Substitutions in a minibinder against an Aurunvirus virion structural protein

The target is a virion structural protein from Aurunvirus.

Target sequence: MSIYPVNKFKSSIHPAISISASSPTVIWDDAEVDGVNSYGLVTSLICSNKTSTPRKYSLILEKNTTSGTNSAFLLYEVTIPANTAFEVIQGNKFVLKDGDRLKAYSDAVAGTTAGVVDVTISYVVHIPPSA

Starting binder sequence: GLDELEEFFERMFSGNKGFDEDLQEEAQEFFDQVFEKDDELFSEDQKDIFKIFLTVATAMAKNGQKMTPEQISAFFDFFKSQ

The two are predicted to dock like this:
């Protein structure tokens, strides 16, 4: 039993994310976000293009509830310029709840199958006090 | 209600207008007023989802990219399902 909320600062690195729209990389799925009062707060979501040409990037929010799974694109084929990065968090932060996943994929350099976009996500898991 | 949010969102994020920080502040105030006025029409999950979409739309706008009407419509279909 805890009489204080717990805030855990976490990050994860997902190099060379999927280039397949049908099999995107899961970039956020945290088992400690469990129940209605716990949440994940995304503070930074950086997508880096390591190639010398622009790349297209897609970000998906998947919500899983007792009624089923619903997904939507948050970003669809957004351009990341060559040799640079794109920060998704712009002032307002993402609140993610139990059953949520973030997924991502990019296009590929023509004639290749290698992933070329890296994703780094930083977030806080809030666990409320036990009563 | 919902129609107000969708119409304003389309005006802010699907046109050829460049990013404007004054309009961003006005958009945030407009959305806050709609959610306050119509509080009983929107779930907390819907309010959270809308903030996520506003964040990503703002990021696109700052980078000179616009949403298509089809993307906006798909978002609001998802929003309604929450």
């Amino acid at each position: 039993m805890s009489i204080y909320p717990v805030n855990k600062f976490k990050s994860s690195i997902h190099p060379a994310i999927s280039i397949s729209a049908s099999s995107p990389t899961v970039i956020w799925d945290d088992a400690e976000v469990d129940g209605v009062n716990s949440y994940g707060l995304v503070t930074s979501l950086i997508c880096s293009n390591k190639t010398s040409t622009p790349r297209k990037y897609s970000l998906i929010l998947e919500k899983n509830t007792t009624s089923g799974t619903n997904s939507a694109f948050l970003l669809y084929e957004v351009t990341i310029p060559a040799n640079t990065a794109f920060e998704v968090i712009q002032g307002n932060k993402f609140v993610l709840k139990d059953g949520d996943r973030l997924k991502a994929y990019s296009d590929a350099v023509a004639g290749t199958t290698a992933g070329v976009v890296d994703v780094t996500i930083s977030y806080v898991v809030h666990i409320p006090p036990s009563a | 209600g919902l129609d107000e949010l969708e119409e304003f969102f389309e005006r802010m994020f699907s046109g050829n207008k460049g990013f404007d920080e004054d309009l961003q502040e006005e958009a945030q105030e407009f959305f806050d007023q709609v959610f306050e006025k119509d509080d009983e029409l929107f779930s907390e999950d819907q309010k959270d989802i809308f903030k996520i979409f506003l964040t990503v739309a703002t990021a696109m706008a700052k980078n000179g990219q616009k949403m298509t009407p089809e993307q906006i419509s798909a978002f609001f279909d998802f929003f309604k399902s929450q």

Every structure and binding effect described here is computed, not measured.

Bearing the Q65T and Q71V substitutions, the binder is predicted to bind the target much less strongly than the starting design. Binder Gln65, in a loop, rests against target Thr79 and hydrogen bonds to its backbone, while Gln71 in helix 4 only grazes target Tyr76. The shorter threonine may not reach that backbone, but the mutant cannot be placed reliably on the target, and the two effects cannot be separated. Both glutamines stay.

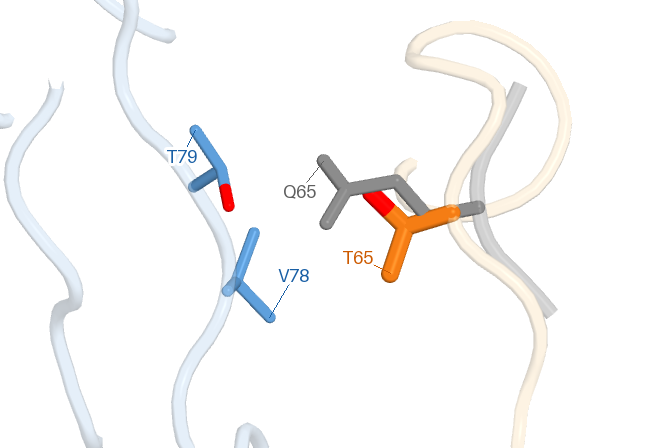
Q65T beside target Val78 and Thr79, with the old side chain gray, the new one orange and target residues blue. Here and below, any dashes link polar atoms that lie close in one sampled model; a bond that most other predictions lack is treated as absent in the text.

For this binder, D45L, T55I and F78Q together are predicted to hinder binding. In helix 3, Asp45 forms a salt bridge with target Lys97, and Thr55 hydrogen bonds to the backbone of target Asn92. In helix 4, Phe78 lies across target Leu61, Lys63 and Asn70 through Ala72. The mutant gives up a charge, a hydroxyl and an aromatic ring, any of which could matter, and its position on the target is uncertain. The starting design stays.

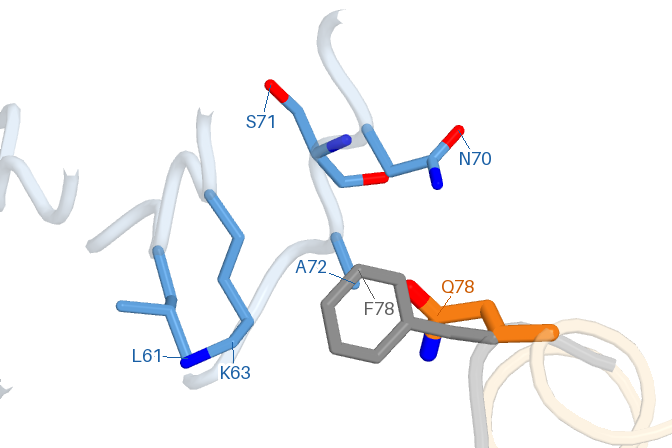
F78Q, laid onto the earlier design's pose, with target Leu61, Lys63 and Asn70 through Ala72.

In the mutant carrying I52K, L54Q and Q65R, predicted recognition of the target is far poorer than in the best design so far. Binder Ile52 sits against target Leu74 and Phe94, where a lysine's charge could be costly to bury. Leu54 only brushes target Asn92, whereas replacing Gln65 puts its bond to the target's Thr79 backbone at risk. No dependable arrangement emerges to test these ideas, and nothing is kept.

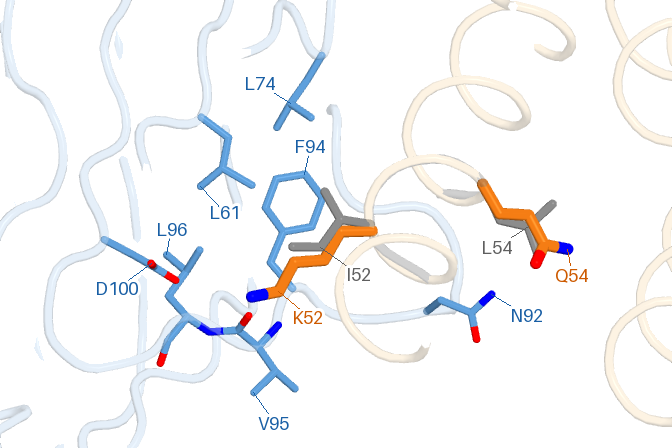
I52K and L54Q, laid onto the earlier design's pose, near target Leu74, Asn92 and Phe94.

Bearing the N63H substitution, the binder is predicted to bind more strongly. Binder position 63, in helix 3, touches target Phe86 both before and after, so the gain comes without a new partner. Histidine's flat aromatic ring plausibly covers the phenylalanine better than asparagine's small amide does. This mutant becomes the best design so far.

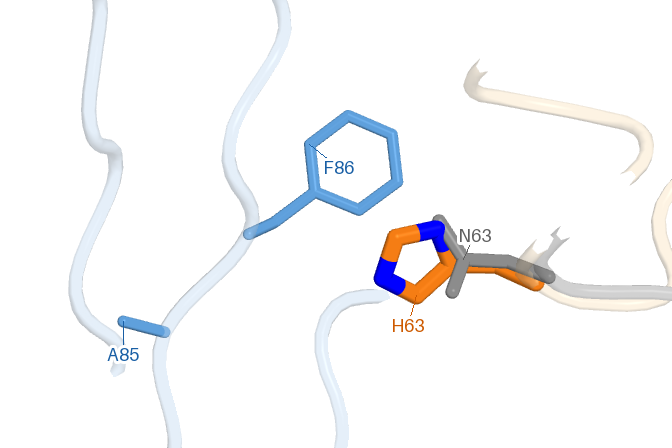
N63H next to target Ala85 and Phe86.

T55I, now on its own, hinders binding in the prediction. Binder Thr55 nestles against target Ile89, Gln90 and Phe94 and hydrogen bonds to the Asn92 backbone. Isoleucine touches target Asn92, Lys93 and Phe94 but has no hydroxyl to make that bond. Elsewhere, binder Asp48 loses its contact with target Val95, and binder Phe53 its contact with target Leu74. The likely lesson is that this site needs a polar anchor despite its hydrophobic neighbors. Threonine stays.

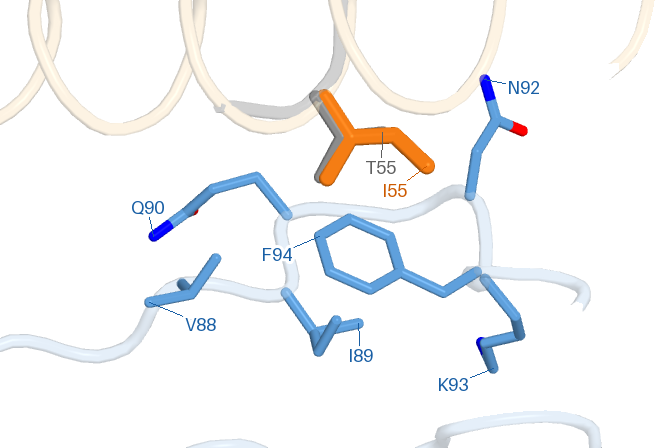
T55I among target Ile89, Gln90, Asn92, Lys93 and Phe94.

With Q65F and F75G, computed recognition is far poorer than in the best design so far. A phenylalanine side chain cannot reproduce the hydrogen bond from binder Gln65 to the target's Thr79 backbone. Glycine removes the ring that binder Phe75 sets against target Leu74, and may also loosen helix 4. Either could explain why no trustworthy complex is found, and neither is kept.

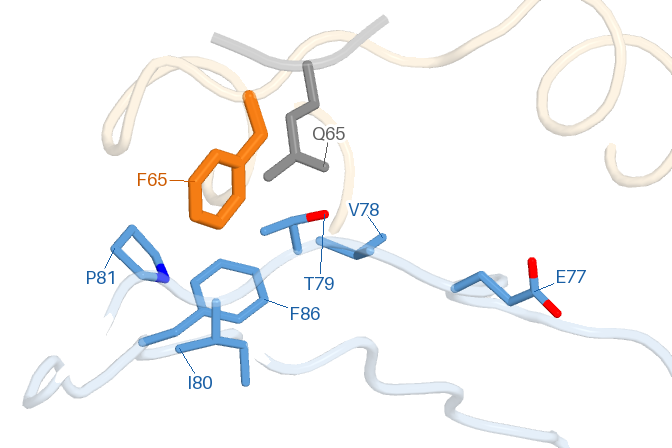
Q65F near target Val78, Thr79 and Phe86.

Bearing A59L, F78L and Q82N, the binder is expected to bind much less strongly. Binder Ala59 in helix 3 fits against target Phe86, Val88 and Gln90, where leucine may be too bulky. At binder position 78, leucine offers less surface than phenylalanine to the patch around target Lys63. Gln82, at the binder's tail, only skims target Lys63 and Asn70. The mutant's placement is too uncertain to confirm a cause, and it is set aside.

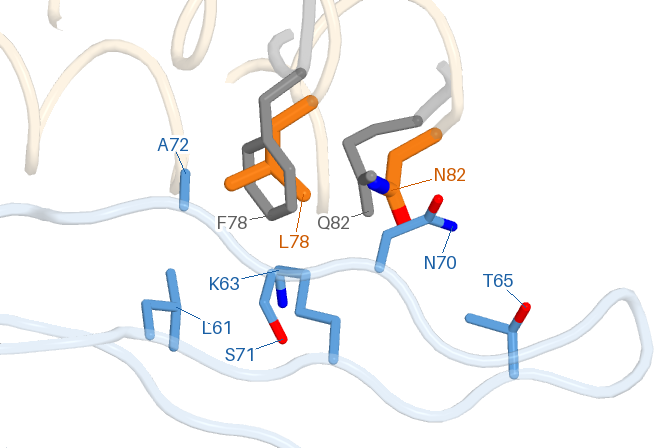
F78L and Q82N near target Leu61, Lys63 and Asn70 through Ala72.

For this binder, E26D is predicted to be roughly binding-neutral. Position 26 lies in helix 2, and neither glutamate nor aspartate there makes lasting contact with the target. Shortening such a side chain while keeping its charge would be expected to do little. Glu26 is retained.

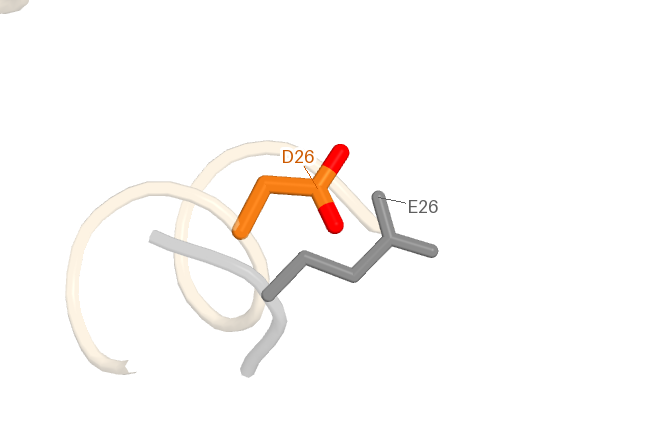
E26D, with no target residue close enough to be drawn.

In the mutant carrying I49F, T55D and H63E, predicted recognition is far poorer than in the best design so far. Binder Ile49 leans on target Lys63, and phenylalanine needs more room. Aspartate at binder position 55 brings a charge near target Ile89 and Phe94 and cannot donate a hydrogen bond as threonine can. Glutamate replaces the binder ring facing target Phe86 with another charge. These are plausible costs only, since the binder finds no well-defined position, and all are dropped.

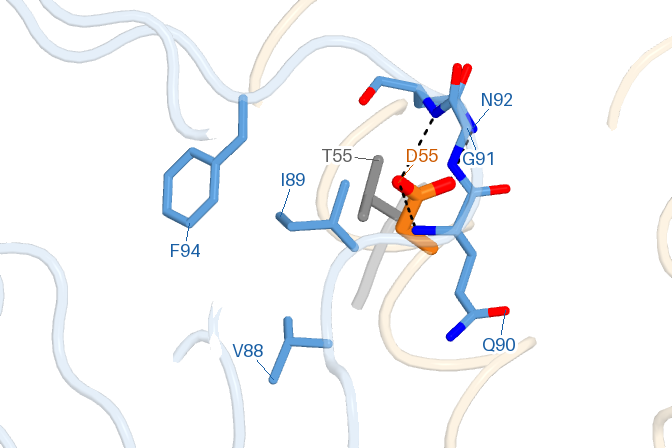
T55D among target Ile89, Gln90, Asn92 and Phe94.

Bearing D48E, F53Y and K62Y, the binder is predicted to bind less strongly. Binder Glu48 still touches target Val95 but loses aspartate's salt bridge to Lys97, so keeping a charge does not guarantee keeping its partner. Binder Tyr62 stays against target Gln90 without the hydrogen bond that lysine made. Binder Tyr53 holds on to target Leu74 and adds a bond to the Phe73 backbone, but the losses seem to outweigh it. None is carried forward.

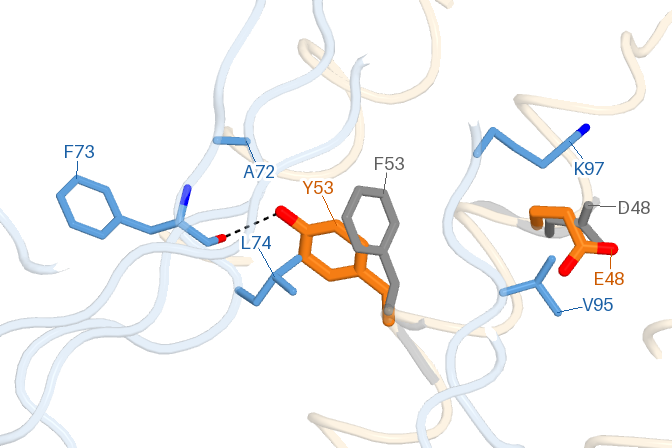
F53Y and D48E with target Phe73, Leu74, Val95 and Lys97.

Together, V56I, A59G and Q82N are predicted to hinder binding severely. Binder Val56 sits in a hydrophobic patch of target Leu74, Leu75 and Phe94, which an extra carbon might crowd. Glycine at binder position 59 removes the methyl group facing target Phe86, Val88 and Gln90 and tends to destabilize helices. Gln82 has little contact to lose. With no reliable model of the complex, the cause stays open, and the mutant is discarded.

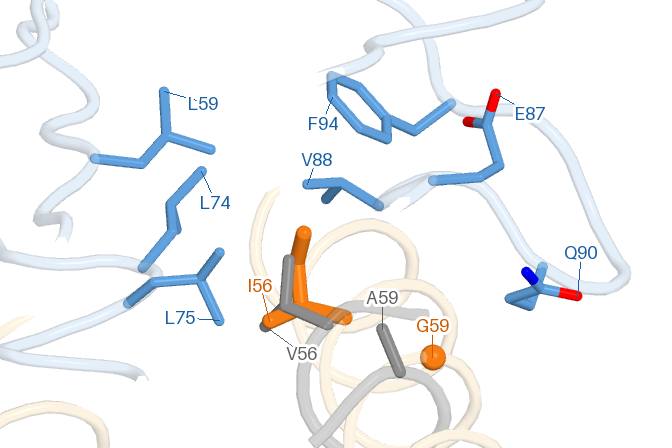
V56I and A59G near target Leu74, Leu75, Val88, Gln90 and Phe94.

With I52S, F53L and F78I, modelled recognition is far poorer than in the best design so far. Each substitution shrinks a binder side chain at the interface: Ile52 against target Leu74 and Phe94, Phe53 against Leu74, and Phe78 against the patch around Lys63. The combined loss of surface is a reasonable explanation, though the mutant cannot be positioned with any certainty. The earlier residues remain.

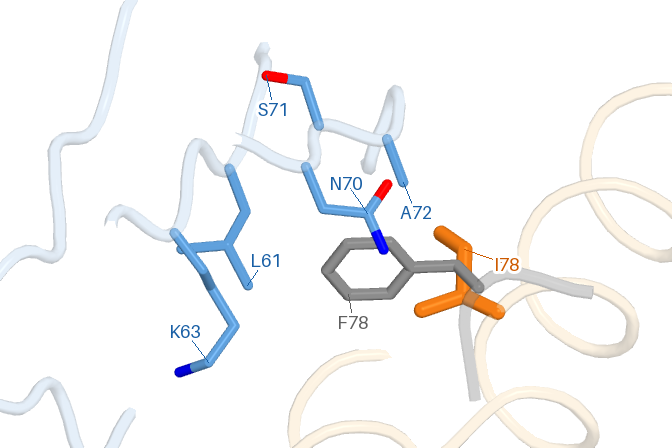
F78I, laid onto the earlier design's pose, with target Leu61, Lys63 and Asn70 through Ala72.

Bearing I49L and I52N, the binder is predicted to bind more strongly. Binder Leu49 keeps the contact with target Lys63. Binder Asn52 lets go of target Leu74, stays against Phe94 and gains a hydrogen bond to the Val95 backbone. Its amide may suit the edge of that strand in a way that lysine and the shorter serine do not, although none of them is tried alone.

The neighbors adjust too. Binder Thr55 now bonds to the target's Lys93 backbone, trading contact with Gln90 for Asn92, and binder Val56 reaches target Val88. Binder Gln28 loses its hydrogen bond to target Asn92, and binder Phe53 leaves target Leu74. The credit belongs to the pair of substitutions, and this mutant becomes the best design so far.

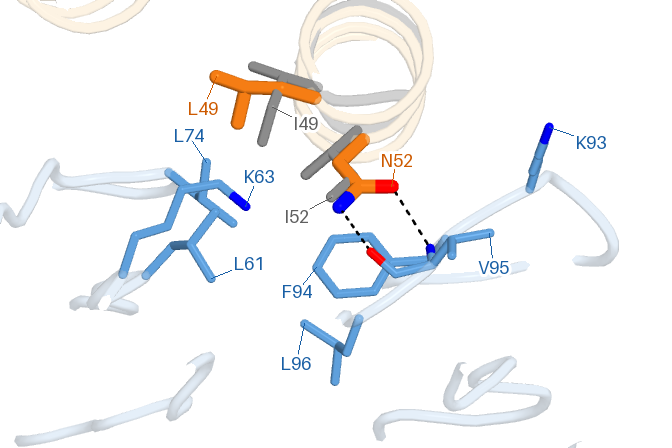
I52N and I49L with target Lys63, Leu74, Phe94 and Val95.

For this binder, N52F, K62T and Q65L are predicted to hinder binding greatly. Nonpolar side chains replace the binder amides that bond to the backbone of target Val95 and Thr79, while binder Lys62 by now only grazes target Gln90. Losing those backbone bonds is the likelier cause, but no credible bound structure is available to check. The substitutions are not kept.

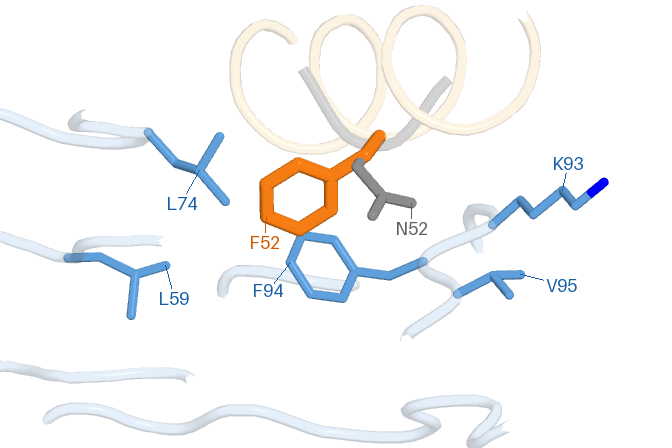
N52F, laid onto the earlier design's pose, near target Leu74, Phe94 and Val95.

In the mutant carrying K51W and T55V, predicted recognition is far poorer than in the best design so far. Binder Trp51 lies against target Lys93, replacing a lysine that held a like charge close to it, which looks favorable. Binder Val55 keeps threonine's shape and neighbors and adds target Gln90, but cannot bond to the Lys93 backbone. Binder Thr58 also reaches Gln90, while binder Asp45 loses its salt bridge to target Lys97 and binder Val56 leaves target Val88. The missing hydroxyl is a suspect, though tryptophan may contribute. Both are dropped.

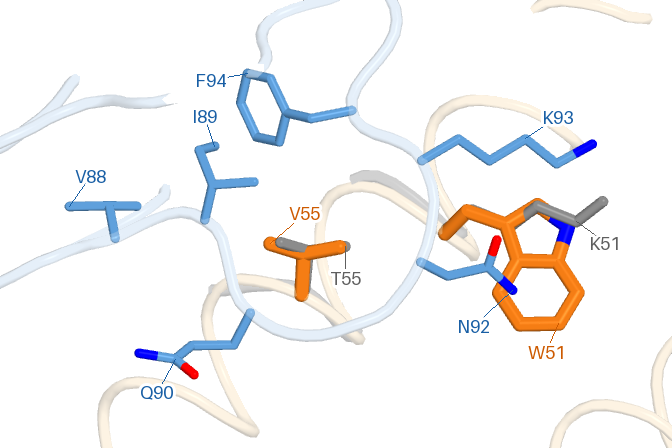
T55V and K51W with target Ile89, Asn92, Lys93 and Phe94.

Bearing T55I alone, this time alongside Leu49 and Asn52, the binder is predicted to bind much less strongly. Isoleucine preserves the contacts with target Ile89, Asn92 and Phe94 and touches Lys93, yet the hydrogen bond to the Lys93 backbone is gone. Binder Gln71 also loses a bond to the target's Tyr76 backbone. The same substitution has now lost ground in two backgrounds, which strengthens the case for the hydroxyl. Thr55 stays.

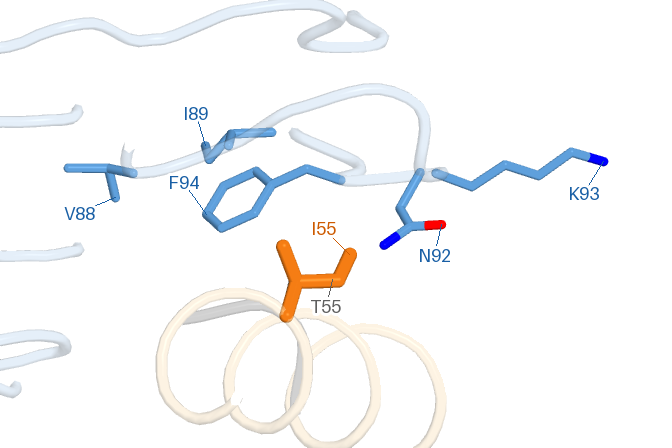
T55I among target Ile89, Asn92, Lys93 and Phe94.

For this binder, K51N, A59S and M60L together are predicted to help binding. Binder Asn51 only brushes target Lys93 and removes the like charge beside it. Binder Ser59 gives up target Phe86, keeps Val88, touches Gln90 and hydrogen bonds to the Glu87 backbone. Binder Leu60 keeps target Val78 and trades Leu75 for Phe86, and binder Phe53 returns to target Leu74. Binder Gln71 loses its bond to target Tyr76 here too, so that bond appears dispensable. Less repulsion and a new backbone bond could both contribute, but no substitution is isolated. All three are kept.

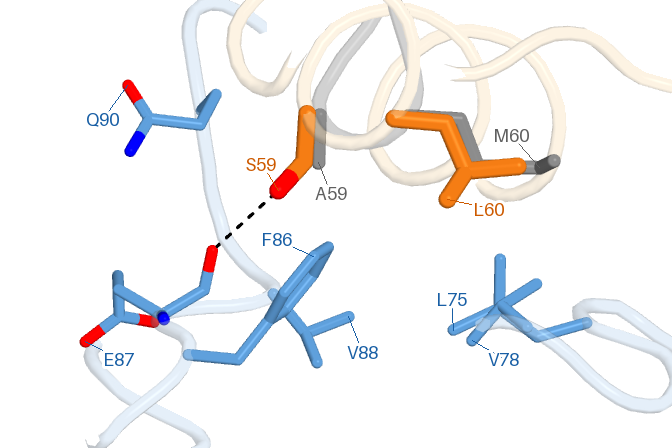
A59S and M60L with target Val78, Phe86, Glu87, Val88 and Gln90.

This mutant is the best design overall. It carries I49L, K51N, I52N, A59S, M60L and N63H, its interface is modelled with confidence, and it is predicted to bind far better than the starting design.

Final binder sequence: GLDELEEFFERMFSGNKGFDEDLQEEAQEFFDQVFEKDDELFSEDQKDLFNNFLTVATSLAKHGQKMTPEQISAFFDFFKSQ

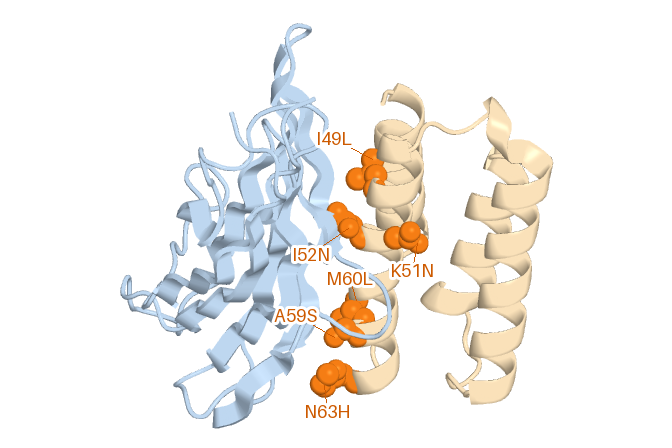
The whole final complex, with the target pale blue, the binder pale orange and the side chains that differ from the start as orange spheres.

For this target, the predictions favor a helix that covers a hydrophobic surface while short polar side chains bond to the adjoining backbone. Binder Asn52, Thr55 and Ser59 meet the backbone of target Val95, Lys93 and Glu87, and Gln65 does the same at Thr79 from a loop. The evidence is most direct for Thr55. The hydrophobic cover comes from binder Phe53, Val56, Leu60 and Phe75 over target Leu74, Leu75, Val78, Phe86, Val88 and Phe94. A ring is favored at binder position 63, facing target Phe86, while binder Leu49 and Phe78 lie against target Lys63. Aspartates at binder positions 45 and 48 pair with target Lys97, and a small neutral residue at 51 avoids repelling target Lys93.

The clearest thing to avoid is a nonpolar replacement for Thr55. The predictions also lean against replacing Gln65 or Phe78, lengthening Asp48, placing lysine, serine or phenylalanine at 52, and placing leucine or glycine at 59, although those warnings all come from mutants with several substitutions at once.